The target is a bacterial YchJ-like middle NTF2-like domain-containing protein: MTESTQKINCPCNPKKLFSDCCEPYLTGKQKPSTPEALMRSRYTAYTLANIDYIQKTMRKKAAENYDPIGAAKWASSVKWLGLTVVEAPAPKNNSGTVTFFAQFFENNTRQEIVEKSLFEKIDGTWFYVGTCPGEKR

The starting binder is a nanobody: QVQLQESGGGLVQAGGSLRLSCTTSGFTSSNIFYSWFRQAPGEEREFVGRIKSVGGITRYADSVKGRFTISRDNAKNTFYLQMNSLKTEDTAVYYCAAFEAFSGSTYWGQGTQVTVSS

Predicted starting complex, target first:
Amino acid sequence: MTESTQKINCPCNPKKLFSDCCEPYLTGKQKPSTPEALMRSRYTAYTLANIDYIQKTMRKKAAENYDPIGAAKWASSVKWLGLTVVEAPAPKNNSGTVTFFAQFFENNTRQEIVEKSLFEKIDGTWFYVGTCPGEKR
Amino acid sequence: QVQLQESGGGLVQAGGSLRLSCTTSGFTSSNIFYSWFRQAPGEEREFVGRIKSVGGITRYADSVKGRFTISRDNAKNTFYLQMNSLKTEDTAVYYCAAFEAFSGSTYWGQGTQVTVSS
């Protein structure tokens, strides 16, 4: 058996190794225990175009209109620059939120996504279920 | 629930102009890519243009660049496709669409017919 272990930083957090951060979630060896851990693993999955993981971690309204072709196309069309978690309060009951921004290059222009994401714990497992309204500008 | 509805389609002479509208409702995310697509009979759906909800950055297909302009009115939850210098080749059903980046969801309108006569 050839062990090809490359020491790489996690896309969601450059201060952690991928193997100690998101890889156990993406391979199914562990389940994220918090909304933030799930959100970071979904970001990492986007940077790797791991659409199966994105689709498997959704429930309810978020899953109804998922477009795996559109998601894969967008994820592969940008150069990912990083993730910043702005707020990840402790979950209340079986609900949680995470506010983050992600930066990327698209068409030679630096851009960012800002989102407040909703998560629910269903039968002991956290799932992405939608977004909160953003502030009006 | 998310809904998109096109309006403003119709019959127009070549060289003329037409403005399409897409009203949106039910979105909770602020990170949305609003797009126009079109489909002529017997052909695949073709990308026309896009405007990002934040920053207003636009992108157009080469076939319409310089003739078509996308804009958005946040107060009315509406985005537009201004079509100028229309050609018979622009005849198609035009669809508005919205893609939510992080969720990976795409929502479609039902389409509006644009017919350009010579």

Numbering runs sequentially along each chain, without an antibody scheme. The binder's CDR3 loop lies against target Tyr46, Asn65, Asp67 and Trp74, while CDR1 and CDR2 reach the strands bearing target Glu106, Gln111 and Ile113. All structures and outcomes here are computed, and none comes from an experiment. Each step makes replacements in the template, the best binder so far.

Step 1. Does the variant with Arg59→Thr and Ser105→Ile gain or lose affinity compared with the template?

Prediction: It loses affinity, and the template stands. Binder Arg59 grazes target Asn107, and Ser105 rests against target Asn65. The variant has no reliable pose, and neither replacement can be blamed alone.

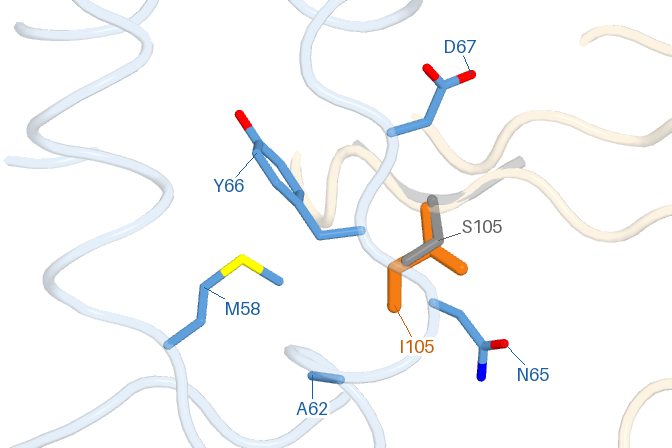
Ser105→Ile, with the old side chain in gray, the new one in orange, and target residues including Asn65 and Asp67 in blue. In every panel, a dashed line is a polar contact in that particular model; the text counts only contacts that most of the models share.

Step 2. Does the Phe102→Arg variant lose affinity for the target?

Prediction: Yes, affinity is lost. Binder Phe102 nestles among target Arg42, Tyr46, Phe100 and Tyr128. Arginine cannot be placed with confidence, probably because a positive charge suits neither the aromatic rings nor the target's own arginine.

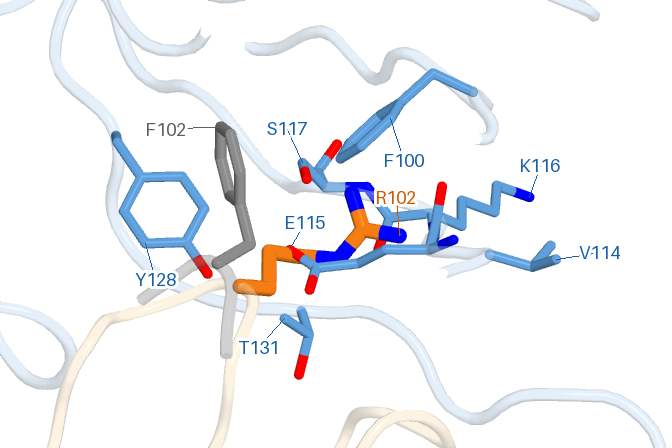
Phe102→Arg overlaid on the template's pose, near target Phe100 and Tyr128.

Step 3. Does the variant with Arg50→Ser and Phe102→Asp retain less affinity than the template?

Prediction: Yes, it retains less. The binder gives up Arg50's salt bridge to target Glu106 and offers the aromatic pocket a carboxylate, which is costly to bury. Either could explain why no dependable pose emerges.

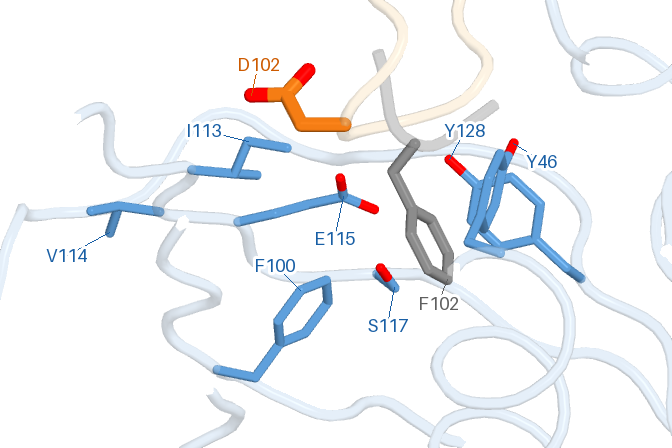
Phe102→Asp near target Tyr46, Phe100 and Tyr128.

Step 4. Are Ser30→Asn and Phe33→Trp together deleterious to binding?

Prediction: No, the pair is advantageous and enters the template. Binder Phe33 leans on target Trp74, whereas Trp33 hydrogen-bonds to target Glu106, something a phenyl ring cannot do. Binder position 30 only brushes the target before and after. The new bond may help, though it is not tested alone, and binder Ser103 and Gly104 lose contacts with target Tyr128 and Tyr46, respectively.

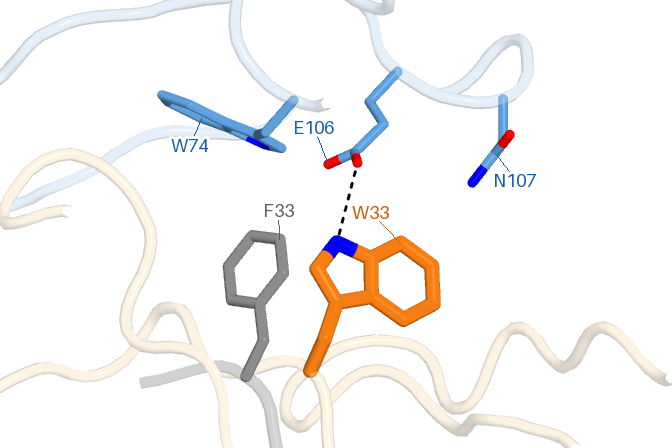
Phe33→Trp near target Trp74, Glu106 and Asn107.

Step 5. Suppose Asn31→Ser is swapped in. Is that an upgrade for binding?

Prediction: Yes, an upgrade, and it is kept. In the template, Asn31 only skims target Trp74, Phe104 and Ile113. Ser31 settles against that isoleucine, and binder Asn30 gains a hydrogen bond to the backbone of target Glu112, suggesting that CDR1 sits more snugly.

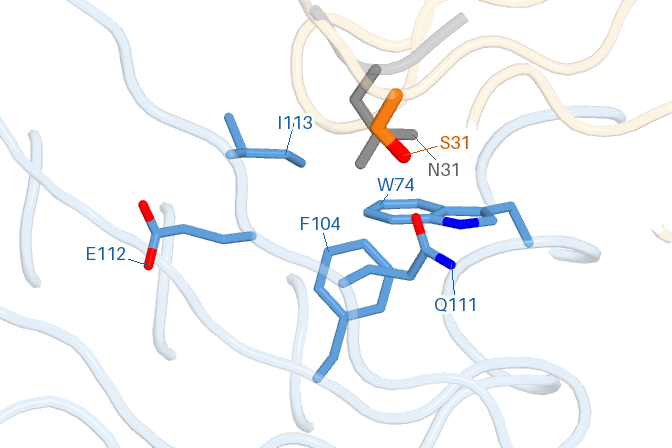
Asn31→Ser near target Trp74, Phe104 and Ile113.

Step 6. If Gly55→Ser is introduced, what happens to binding?

Prediction: Binding decreases, so the template keeps glycine. Binder Gly55 has no lasting contact, and Ser55 scarcely reaches target Thr109. Meanwhile binder Val54 loses its packing against target Gln111, which may be the cost in this setting.

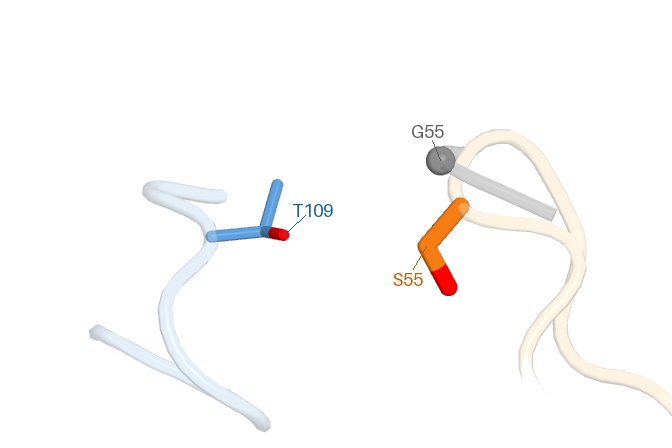
Gly55→Ser near target Thr109.

Step 7. Does the Thr106→Tyr variant gain or lose affinity?

Prediction: It loses a great deal. Binder Thr106 lies against target Asp67, hydrogen-bonds to it, and shares a backbone hydrogen bond with target Asn65. The variant's pose is uncertain, but tyrosine's large ring probably holds its hydroxyl too far out for this compact arrangement.

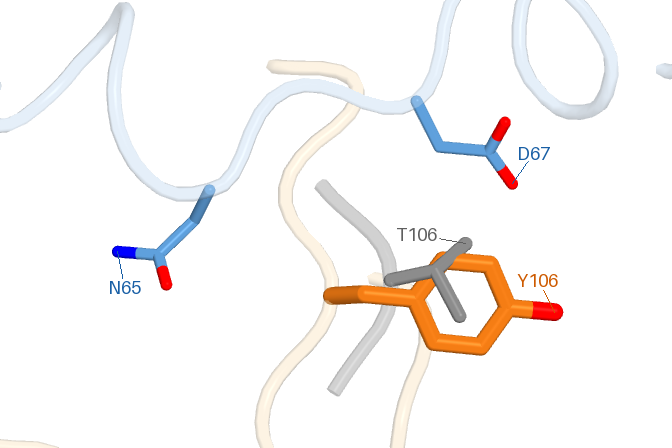
Thr106→Tyr near target Asn65 and Asp67.

Step 8. Does the variant with Lys52→His and Thr106→Ser lose affinity?

Prediction: Yes, much affinity is lost. Binder Lys52 forms a salt bridge with target Glu106, which the shorter, mostly neutral histidine is unlikely to match. Ser106 keeps a hydroxyl but lacks a methyl group that may aid packing against target Asp67. No trustworthy pose results, and the two effects cannot be separated.

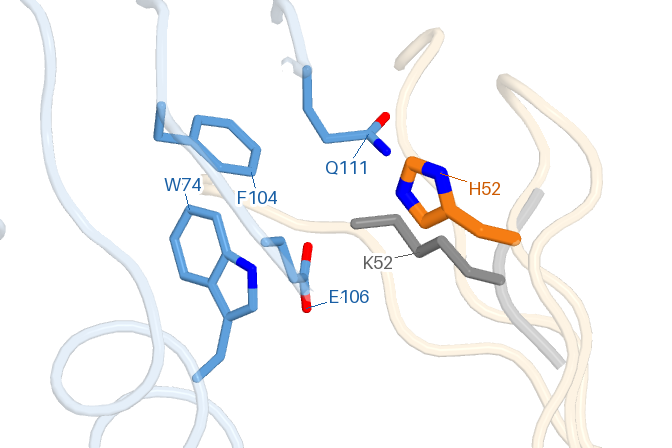
Lys52→His near target Trp74, Glu106 and Gln111.

Step 9. Does the Ser105→Thr variant retain less affinity than the template?

Prediction: Yes, far less. Binder Ser105 sits against target Asn65, and one added methyl group leaves the complex without a reliable arrangement. Threonine and the isoleucine of step 1 both branch next to the backbone, so space here may be tight.

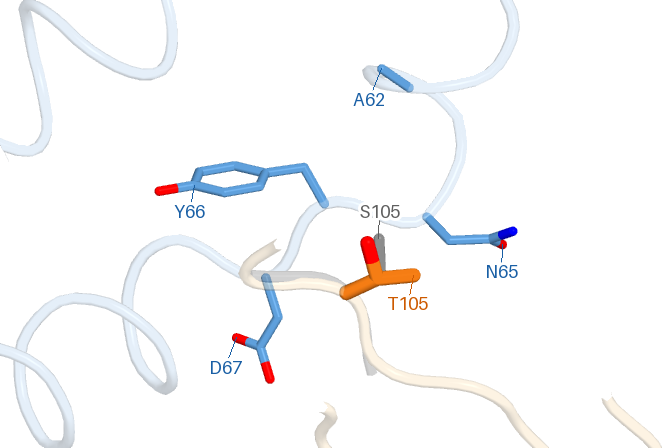
Ser105→Thr near target Ala62, Asn65 and Asp67.

Step 10. Are Val54→Ser and Ala101→Gly together deleterious to binding?

Prediction: No, they are advantageous, and both are carried forward. Binder position 54 trades packing against target Gln111 for target Glu106, while position 101 loosens its contact with target Trp74. Binder Ser31 gains hydrogen bonds to target Trp74 and Glu106, and binder Trp33 now presses against the target tryptophan, although some other contacts disappear. Removing side-chain bulk may allow this rearrangement.

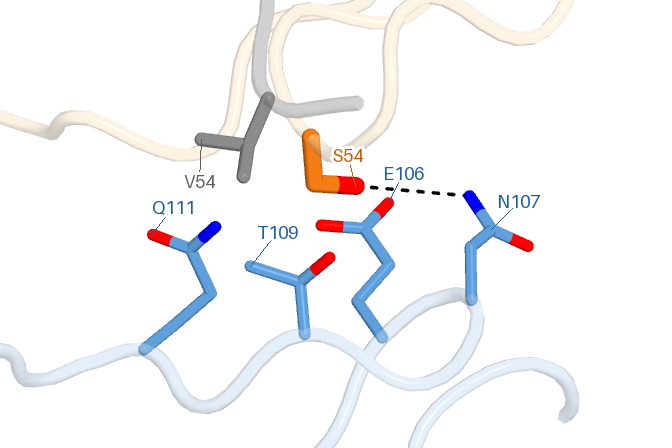
Val54→Ser near target Glu106 and Gln111, with the earlier binder overlaid on the variant's pose.

Step 11. Suppose Gly55→Glu and Phe99→Tyr are swapped in. Is that an upgrade?

Prediction: No, a severe downgrade. Binder Phe99 fits against target Asp67, Gly70, Ala71 and Trp74, perhaps leaving no room for a hydroxyl. Glu55 turns a contact-free glycine into a negative charge that target Glu106 might repel. With the pose unresolved, either explanation is possible.

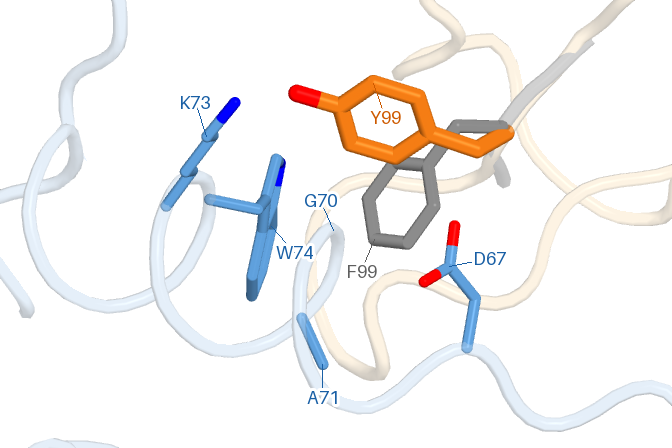
Phe99→Tyr overlaid on the template's pose, near target Gly70, Ala71 and Trp74.

Step 12. If Ser54→Val and Gly55→Ser are introduced, what happens to binding?

Prediction: Binding increases, and both join the template. Binder Ser54 contacts only target Glu106, whereas the larger Val54 also covers target Thr109 and Gln111. Binder Ser55 adds packing against target Asn107. This variant differs from the one in step 6 only by having Gly101 for alanine, so glycine is favored there in this background.

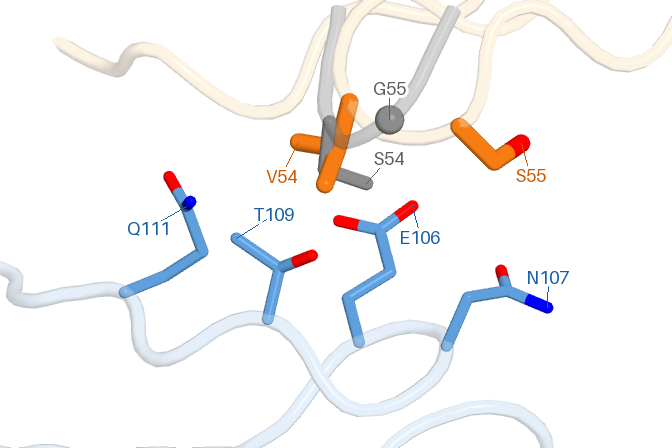
Ser54→Val and Gly55→Ser near target Glu106, Asn107, Thr109 and Gln111.

Step 13. Does the variant with Val54→Ser and Gly101→Ile gain or lose affinity?

Prediction: It loses affinity heavily. The binder gives up Val54's broad packing and adds bulk where Gly101 just reaches target Trp74, and no convincing pose remains. Since Ser54 is tolerated in step 10, crowding by Ile101 seems the likelier cause, though it is not tested alone.

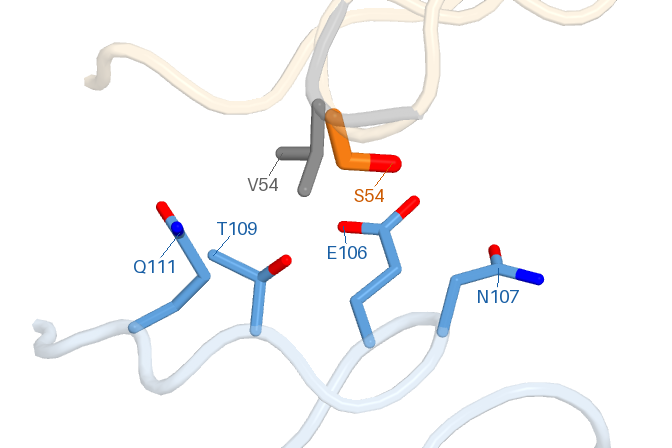
Val54→Ser overlaid on the template's pose, near target Glu106, Thr109 and Gln111.

Step 14. Does the Ser31→Thr variant lose affinity?

Prediction: Yes, affinity is lost. Binder Ser31 hydrogen-bonds to target Trp74 and Glu106, while Thr31 instead rests against target Phe104. Binder Phe99 also parts from target Asp67. New contacts from binder Lys52 and Ile57 to target Asn107 apparently do not compensate.

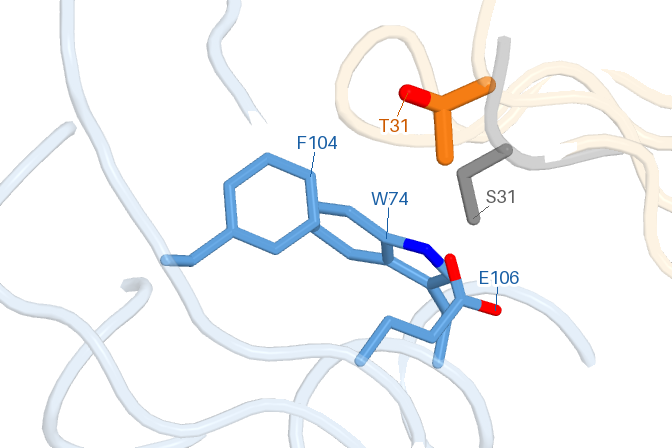
Ser31→Thr near target Trp74, Phe104 and Glu106.

Step 15. Does the Ser31→Ile variant retain less affinity than the template?

Prediction: No, it holds more and becomes the template. Ile31 forfeits serine's hydrogen bonds and makes no consistent contact, but the pose shifts. Binder Asn30 now meets target Ile113 and hydrogen-bonds to the backbone of target Val114, while binder Ile32 reaches target Trp74. Some contacts with target Glu106 and Asn107 are lost. The benefit appears indirect, since Ile31's own contacts do not explain it.

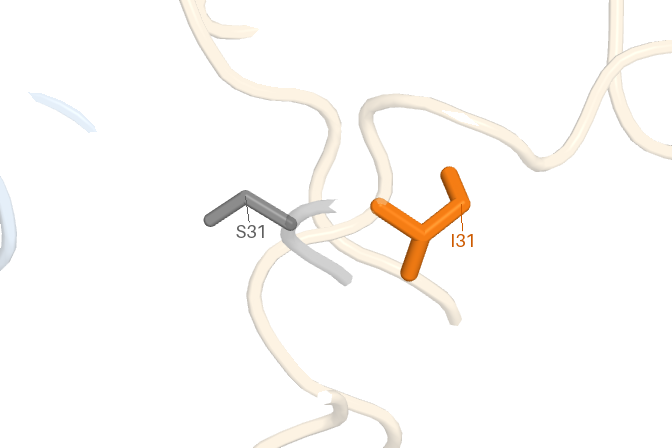
Ser31→Ile, with the earlier binder overlaid on the variant's pose and no target residue close enough to draw.

Step 16. Are Phe99→Ala and Thr106→Tyr together deleterious to binding?

Prediction: Yes, strongly deleterious. Alanine removes the ring covering target Gly70, Ala71 and Trp74, and tyrosine replaces the threonine bonded to target Asn65 and Asp67. The variant cannot be positioned reliably. Tyr106 alone is very damaging in step 7, so Ala99's share is unknown.

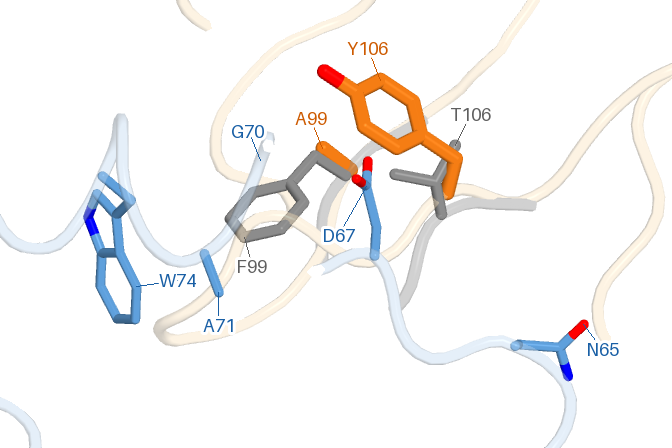
Phe99→Ala and Thr106→Tyr overlaid on the template's pose, near target Asn65, Asp67 and Trp74.

The best design overall comes from step 15: QVQLQESGGGLVQAGGSLRLSCTTSGFTSNIIWYSWFRQAPGEEREFVGRIKSVSGITRYADSVKGRFTISRDNAKNTFYLQMNSLKTEDTAVYYCAAFEGFSGSTYWGQGTQVTVSS

It carries Ser30→Asn, Asn31→Ile, Phe33→Trp, Gly55→Ser and Ala101→Gly. Its interface is modelled with confidence, and it is predicted to bind far better than the starting binder.

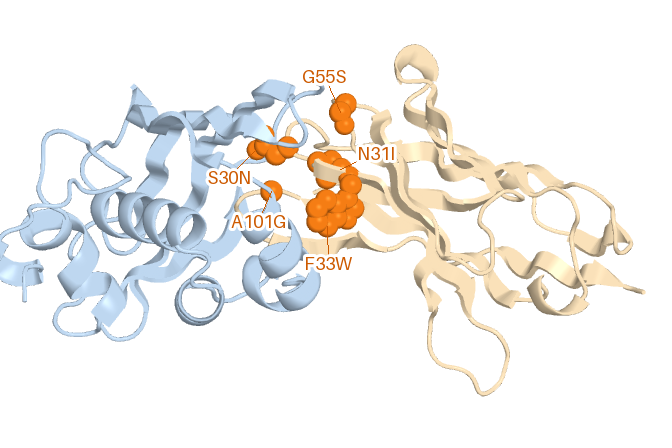
The final complex, with the target pale blue, the binder pale orange, and side chains that differ from the start as orange spheres.

Against this target, the predictions favor a CDR3 that combines aromatic anchors with small neighbors. Binder Phe102 fills the pocket around target Tyr46 and Phe100, binder Phe99 covers the helix at target Gly70 and Trp74, and binder Thr106 hydrogen-bonds to target Asn65 and Asp67. Glycine suits binder position 101, and serine suits 105.

In the other loops, the favored design sets binder Ile32 and Trp33 against target Trp74, Asn30 against the target backbone, the positive Lys52 against target Glu106, and Val54 against target Gln111. Binder positions 31 and 55 are best judged by their effect on the surrounding contacts. The predictions discourage charge at binder position 102, branching at 105 and a large ring at 106, and, more tentatively, bulk at 101 or the loss of Lys52 or Phe99.